# Variants of a minibinder against a Bacteroidota ASCH domain-containing protein

The target is an ASCH domain-containing protein from Bacteroidota.

Target sequence: MNILKIVIKGEYFDQIAAKTKKFEYRETSPFWQSRLYDNLGKKRSYDKIEFINGYNKNARRMEVKYEGFNKKGELYHIFLGEILSVTK

Starting binder sequence: QSFLDFSFDFLPKKERKAAQAVLRKLARLDKSKLKPKKRIRLFDRYQKRIMRIVKKIDKKLTDPFLKFKLFNTGGDIVSHTNNAIEFLESQ

The two are predicted to dock like this:
Amino acid sequence: MNILKIVIKGEYFDQIAAKTKKFEYRETSPFWQSRLYDNLGKKRSYDKIEFINGYNKNARRMEVKYEGFNKKGELYHIFLGEILSVTK
Amino acid sequence: QSFLDFSFDFLPKKERKAAQAVLRKLARLDKSKLKPKKRIRLFDRYQKRIMRIVKKIDKKLTDPFLKFKLFNTGGDIVSHTNNAIEFLESQ
Repeated sequence: MNILKIVIKGEYFDQIAAKTKKFEYRETSPFWQSRLYDNLGKKRSYDKIEFINGYNKNARRMEVKYEGFNKKGELYHIFLGEILSVTK
Repeated sequence: QSFLDFSFDFLPKKERKAAQAVLRKLARLDKSKLKPKKRIRLFDRYQKRIMRIVKKIDKKLTDPFLKFKLFNTGGDIVSHTNNAIEFLESQ
């Protein structure tokens, strides 16, 4: 089970939980390049994304289906699928 | 993937020093030969420190774009640290 873990601000967490936000954006950085591509330059597979609502240890979490990504200029556009779980 | 793949160079020089120092400690810890329990404890400690530093810098920033980059960079470091802790706990 491969899980892509992403910390996000509460307002975007709430938008994803309400199904009004279908994409998450990240800058094309070396960190994100290595998370999204393997050493051969091939796109990595993930089974789901775990969103973590902010920095608090007891932050709310939400799992959604990972639907891949596109690179557009300086941004990765990560596609969000079905909501699989939401903690309190 | 490496903690050295993260950068705070987008911040004003004055603000970045403390965050970069913690990032270097995380990088050294990740390469260390310390026992798993000790590495987990230090990862947790440095993670809490980077969270505090990010929050302090955020309060000083007025540019929303810098606030956005700072929050996401801090969150990505936290996520990477959590992955390291979870790997060590599975050993």

All structures and outcomes below are computational predictions, not laboratory measurements.

## 1. D76I

D76I is predicted to impair binding relative to the starting design, which remains the parent. Binder D76, in helix 3, forms a salt bridge with target R26, hydrogen-bonds to target W32 and lies against target F31 and W32. Isoleucine can make neither polar interaction, which probably explains why the variant has no reliable placement on the target.

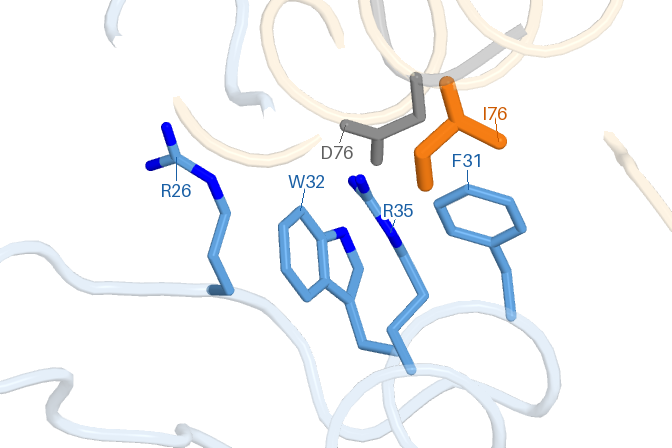
D76I, with the old side chain in gray, the new one in orange and target R26, F31, W32 and R35 in blue. In every panel, a dashed line is a polar contact in that particular model; some don't hold up in repeat predictions, and the text doesn't count them.

## 2. Q1E

Q1E leaves predicted binding unchanged. In the binder's N-terminal loop, Q1 rests against target S34, and E1 reaches both S34 and R35. The new carboxylate forms no salt bridge with that arginine, and an added contact at a chain end may count for little. The parent is retained.

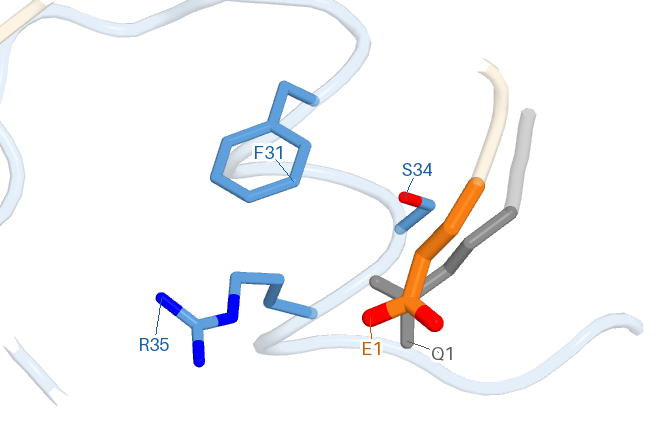
Q1E beside target F31, S34 and R35.

## 3. T81I

T81I is predicted to be harmless but brings no gain, and is not kept. Neither threonine nor isoleucine at this helix 3 position makes a consistent contact with the target, so the extra hydrophobic surface apparently adds nothing to the interface.

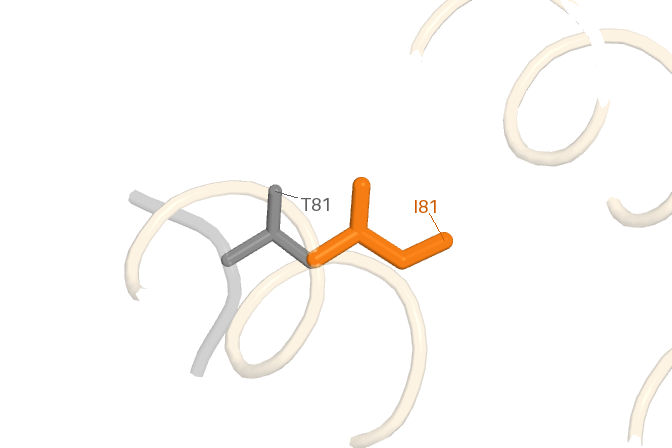
T81I, with no target residue near enough to be drawn.

## 4. D76L and N83W

Predicted binding is weaker with D76L and N83W, both in helix 3, and neither is kept. Leucine removes the carboxylate that engages target R26 and W32, while tryptophan adds bulk where binder N83 only grazes target K5 and R35. No dependable complex emerges. By analogy with D76I, losing the aspartate may be sufficient, and the effect of N83W cannot be separated.

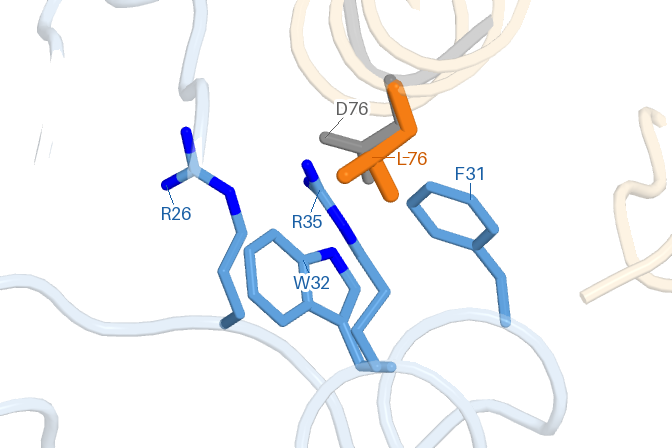
D76L, with the variant laid onto the parent's pose, near target R26, F31, W32 and R35.

## 5. D5L and E86Q

Together, D5L and E86Q make no appreciable difference to predicted binding. In the binder's N-terminal loop, L5 lies against target P30 and F31 just as D5 does. In helix 3, the salt bridge from binder E86 to target K5 becomes a hydrogen bond from Q86. Neither charge appears essential, although opposing effects could cancel. The parent stays as it is.

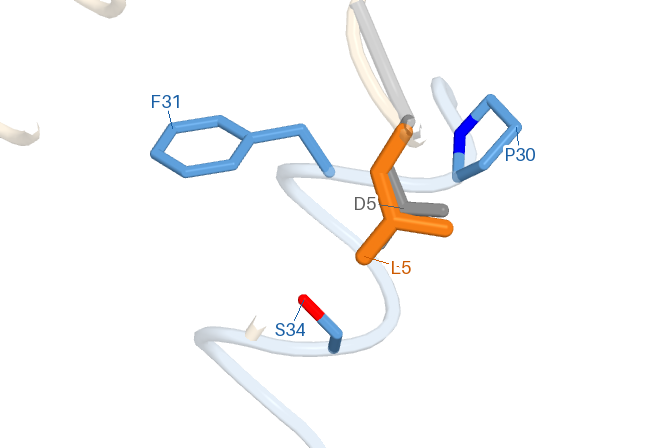
D5L next to target P30, F31 and S34.

## 6. L70F

L70F is predicted to be harmful and is dropped. Binder L70, in helix 3, only brushes target Y55, yet with phenylalanine the binder's position on the target becomes uncertain. So marginal a contact does not explain the result; the larger ring might disturb the binder's own packing.

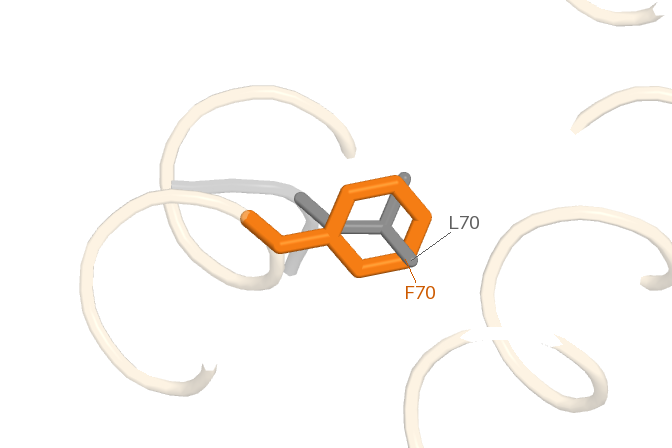
L70F, with no target residue within drawing distance.

## 7. V54I and S79A

Predicted binding is unchanged by V54I with S79A, and the pair is not adopted. In helix 2, binder V54 sits against target Y55, which I54 only skims. In helix 3, binder S79 lightly touches target K5, I6, V7 and R35, and A79 keeps faint contact with K5 and V7. Binder F71 also loses contact with target V7. The serine hydroxyl seems dispensable in this setting.

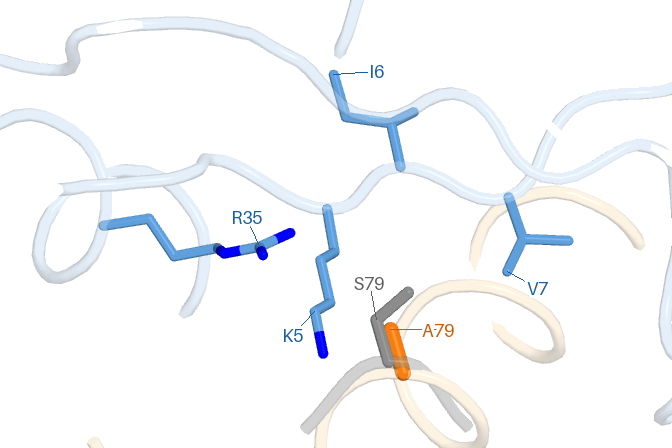
S79A facing target K5, I6, V7 and R35.

## 8. M51I

M51I is predicted to improve binding, and this variant becomes the parent. Both side chains lie against target Y55 from helix 2, so the contact changes occur elsewhere. Binder D44 gains a salt bridge with target K57, and binder V78 meets target Y55. Meanwhile, binder F71 loses contact with target V7, and binder G75 loses its backbone hydrogen bond to target Y55. The shorter, less flexible isoleucine may seat the helices more favorably around this target loop.

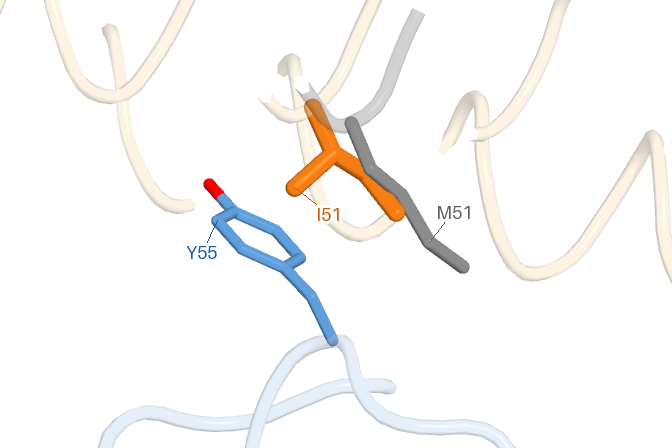
M51I against target Y55.

## 9. D76L and V78F

Combining D76L and V78F greatly reduces predicted binding, and neither is kept. In helix 3 of the parent, D76 engages target R26, F31 and W32, and V78 contacts target Y55. The variant has no well-defined bound arrangement. Loss of the aspartate's polar bonds is a likely cause and crowding by phenylalanine a possible one, but their shares are unresolved.

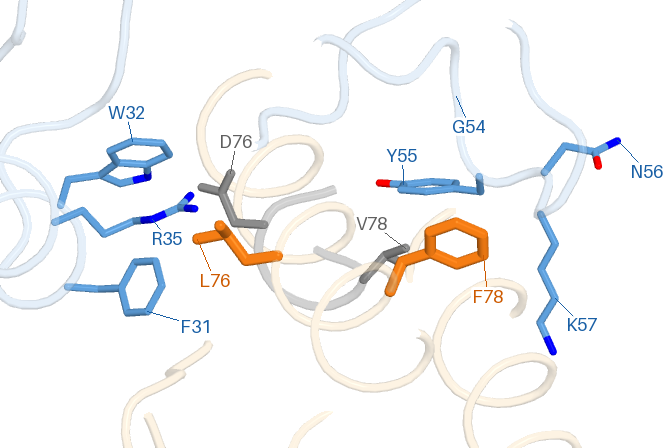
D76L and V78F with target F31, W32, R35 and G54 through K57.

## 10. N72Y

With N72Y, predicted binding is weaker, so the parent stands. Binder Y72, in helix 3, keeps the asparagine's contact with target R26 and adds a hydrogen bond to the backbone of target K9. Binder F71 and G75 also recover the interactions lost in variant 8. However, binder D44 loses its salt bridge with target K57, and binder F68 and K69 separate from target Y12 and E27, respectively. Accommodating the ring seems to cost more than the new interactions return.

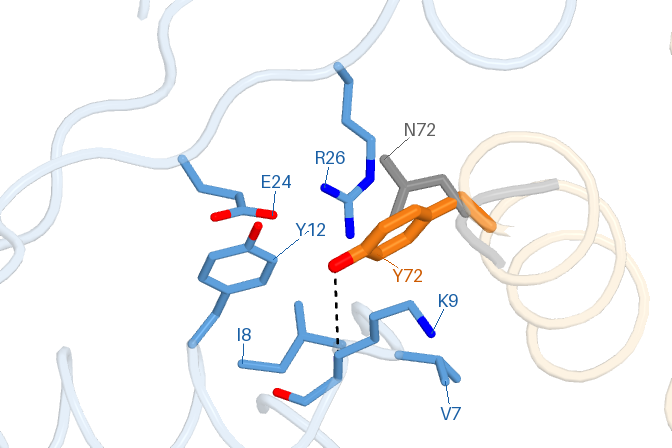
N72Y among target V7, I8, K9, Y12, E24 and R26.

## 11. S79V

Predicted binding is much stronger with S79V, which joins M51I in the parent. Before the mutation, binder S79 in helix 3 hydrogen-bonds to the backbone of target K5. Valine gives up that bond and nestles against K5 and V7 on the target strand. Binder F71 regains target V7, while binder V78 leaves target Y55. This patch appears to prefer nonpolar filling to a hydrogen bond, and the alanine of variant 7 may be too small to supply it.

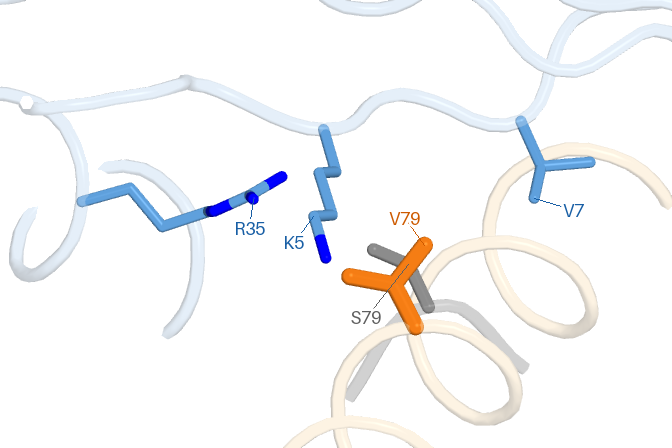
S79V alongside target K5, V7 and R35.

## 12. G74S and H80I

The helix 3 pair G74S and H80I is predicted to impair binding and is discarded. Binder S74 presses against target Y55, which glycine scarcely reaches, and I80 keeps the histidine's contact with target F31. Elsewhere, binder V54 loses target Y55, and binder D44 loses its salt bridge with target K57. The added serine side chain may nudge this loop away from helix 2, but H80I could also be responsible.

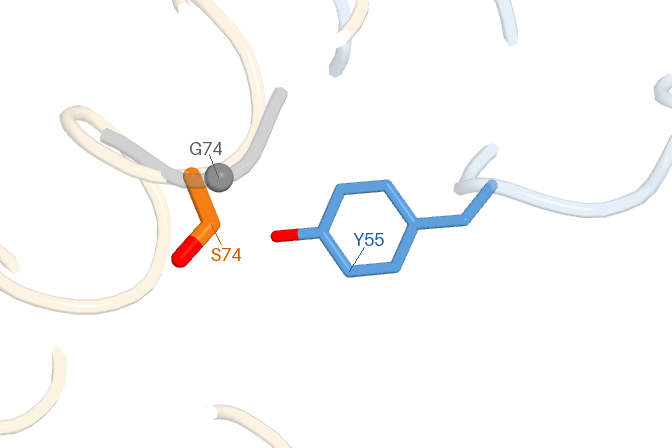
G74S next to target Y55.

## 13. I51F

I51F sharply reduces predicted binding, and the parent keeps isoleucine. Phenylalanine still contacts target Y55 from helix 2, and that tyrosine even gains a backbone hydrogen bond with binder G75 and a contact with binder V78. The contacts alone do not explain the drop. Since methionine, isoleucine and phenylalanine all reach the tyrosine, shape probably matters, with the bulky ring fitting least well.

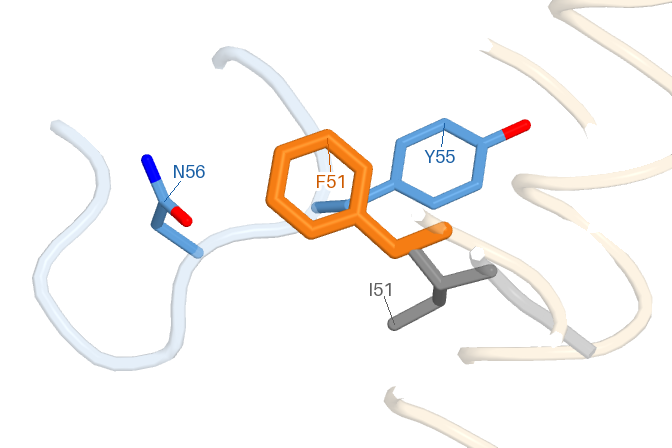
I51F beside target Y55 and N56.

## 14. D44E

D44E has essentially no effect on predicted binding and is not carried forward. Binder D44, in helix 2, forms a salt bridge with target K57, whereas the longer glutamate makes only glancing contact despite having the same charge. The bridge therefore seems to contribute little, and is unlikely by itself to explain variants 8, 10 or 12.

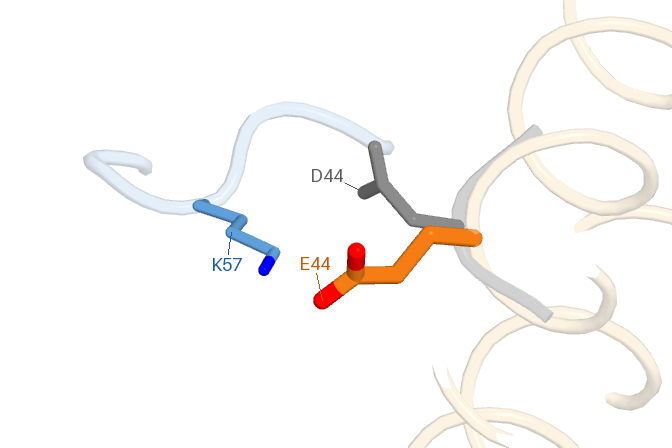
D44E opposite target K57.

## 15. N83Q

Predicted binding stays about the same with N83Q. Lengthening this helix 3 amide trades a faint contact with target K5 for an equally faint one with target R35. The salt bridge between binder D44 and target K57 disappears, again with no evident cost. The parent is retained.

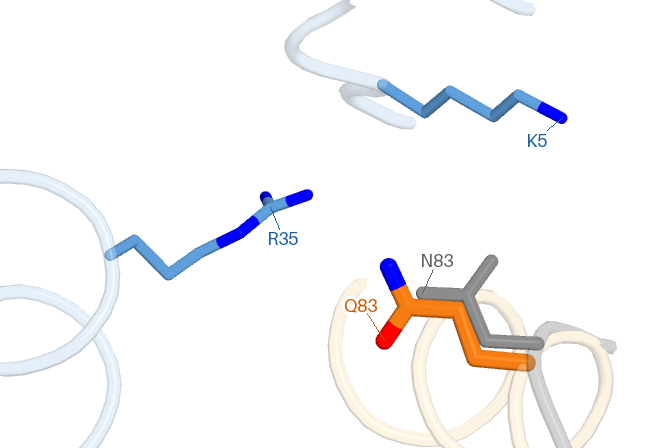
N83Q near target K5 and R35.

## 16. N72F and V79Q

N72F with V79Q is predicted to be very harmful, and both helix 3 mutations are dropped. Binder F72 keeps the contact with target R26 and adds target Y12, while Q79 touches target K5 but loses V7. Binder D76 loses its salt bridge with target R26, and binder K69 and F71 lose packing against target E27 and V7. New interactions of binder G75 and V78 with target Y55 do not compensate. A ring beside the arginine and a long polar residue replacing valine are both plausible causes.

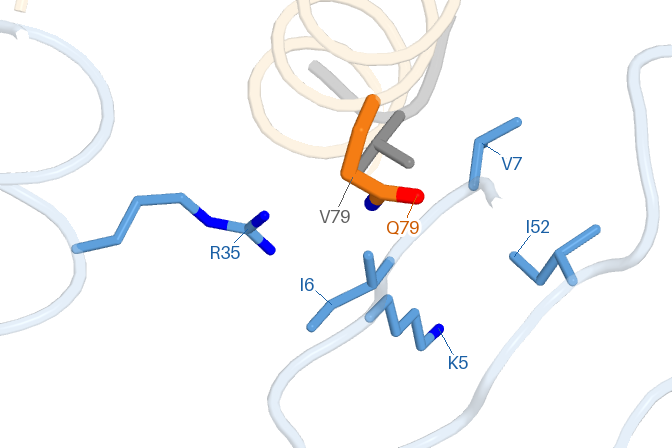
V79Q with target K5, I6, V7, R35 and I52.

## 17. D76N

D76N makes predicted binding far weaker and is not kept. The binder shifts on the target, and N76 touches target K9 instead of R26, F31 and W32. Salt bridges from binder D44 and K69 to target K57 and E27 are also lost. Asparagine is close to aspartate in size and shape but neutral, which suggests that the negative charge helps hold helix 3 in place.

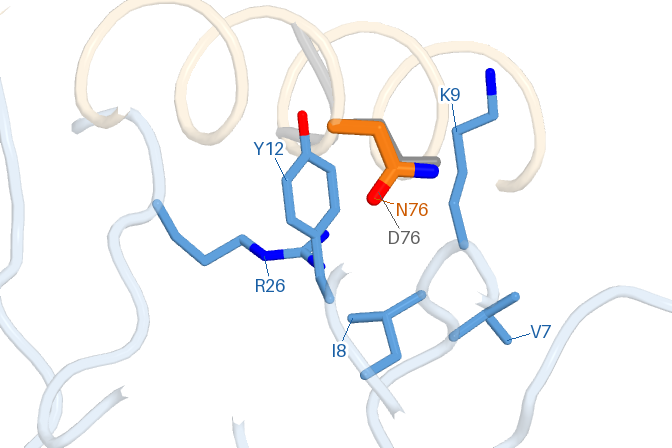
D76N, with the parent binder laid onto the new pose, near target V7, I8, K9, Y12 and R26.

## 18. F68Q and N83Q

Predicted binding is improved by F68Q with N83Q, and both helix 3 mutations enter the parent. Binder F68 lies against target Y12, whereas Q68 only grazes target K9 and Y12. Binder Q83 again exchanges a light touch on target K5 for one on R35. N83Q alone is neutral on the same parent, so the gain probably comes from F68Q or from the combination. The contacts give no clear reason, though a polar amide may suit a partly exposed site.

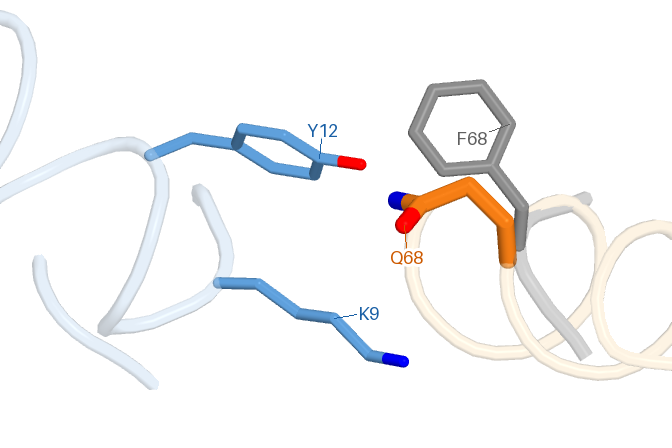
F68Q beside target K9 and Y12.

## 19. D76E and V79T

D76E and V79T together are predicted to impair binding severely, and neither is adopted. In helix 3, binder E76 keeps contact with target F31 and the hydrogen bond to W32, but loses the salt bridge with R26. Binder T79 touches target F31, whereas V79 touches K5. Binder V78 gains target Y55, but D5 and F6 in the binder's loop leave the target's P30–F31 patch. The longer acid, the more polar threonine or both may misalign the interface.

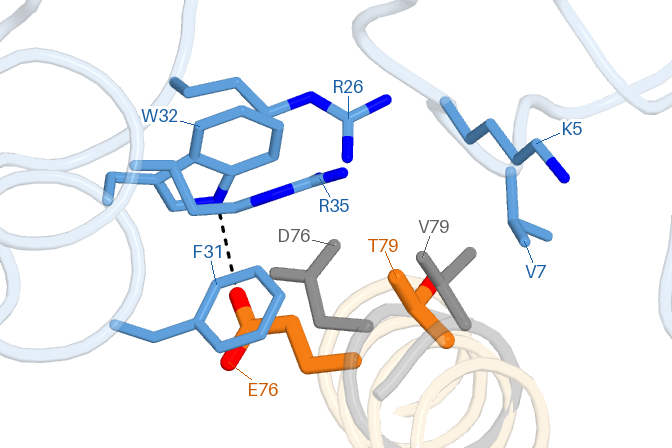
D76E and V79T with target K5, V7, R26, F31, W32 and R35.

## Final design and target preferences

The best design overall is variant 18, which carries M51I, F68Q, S79V and N83Q. Its predicted binding is far stronger than that of the starting design, and its interface is modelled with confidence.

Final binder sequence: QSFLDFSFDFLPKKERKAAQAVLRKLARLDKSKLKPKKRIRLFDRYQKRIIRIVKKIDKKLTDPFLKQKLFNTGGDIVVHTNQAIEFLESQ

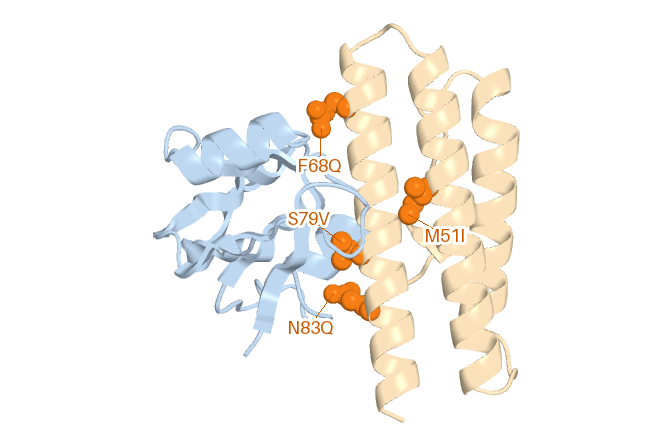
The final complex, with the target in pale blue, the binder in pale orange and the side chains that differ from the start as orange spheres.

The predictions favor an aspartate at binder position 76, where it pairs with target R26, hydrogen-bonds to target W32 and rests against target F31. Every variant that replaces it fares worse, including the closely similar asparagine. They also favor compact, branched hydrophobic residues in the binder: valine at 79 against the target strand bearing K5, and isoleucine at 51 against target Y55. Binder F71, which is never varied, spans target V7, I8, K9 and Y55.

Around this core, binder D5, F6 and H80 cover target F31, binder V54 adjoins target Y55, and binder K69 pairs with target E27. The salt bridges from binder D44 and E86 appear less important, and positions 1, 5 and 81 tolerate the mutations tried. Glutamine is favored at binder position 68, at least alongside Q83.

The predictions disfavor phenylalanine at binder positions 51 and 70 and tyrosine at 72. Glutamine or threonine at 79, glutamate at 76, and G74S with H80I also warrant caution, though that evidence comes only from paired mutations. Overall, they favor side chains that match each site in size and charge over those that merely add contacts.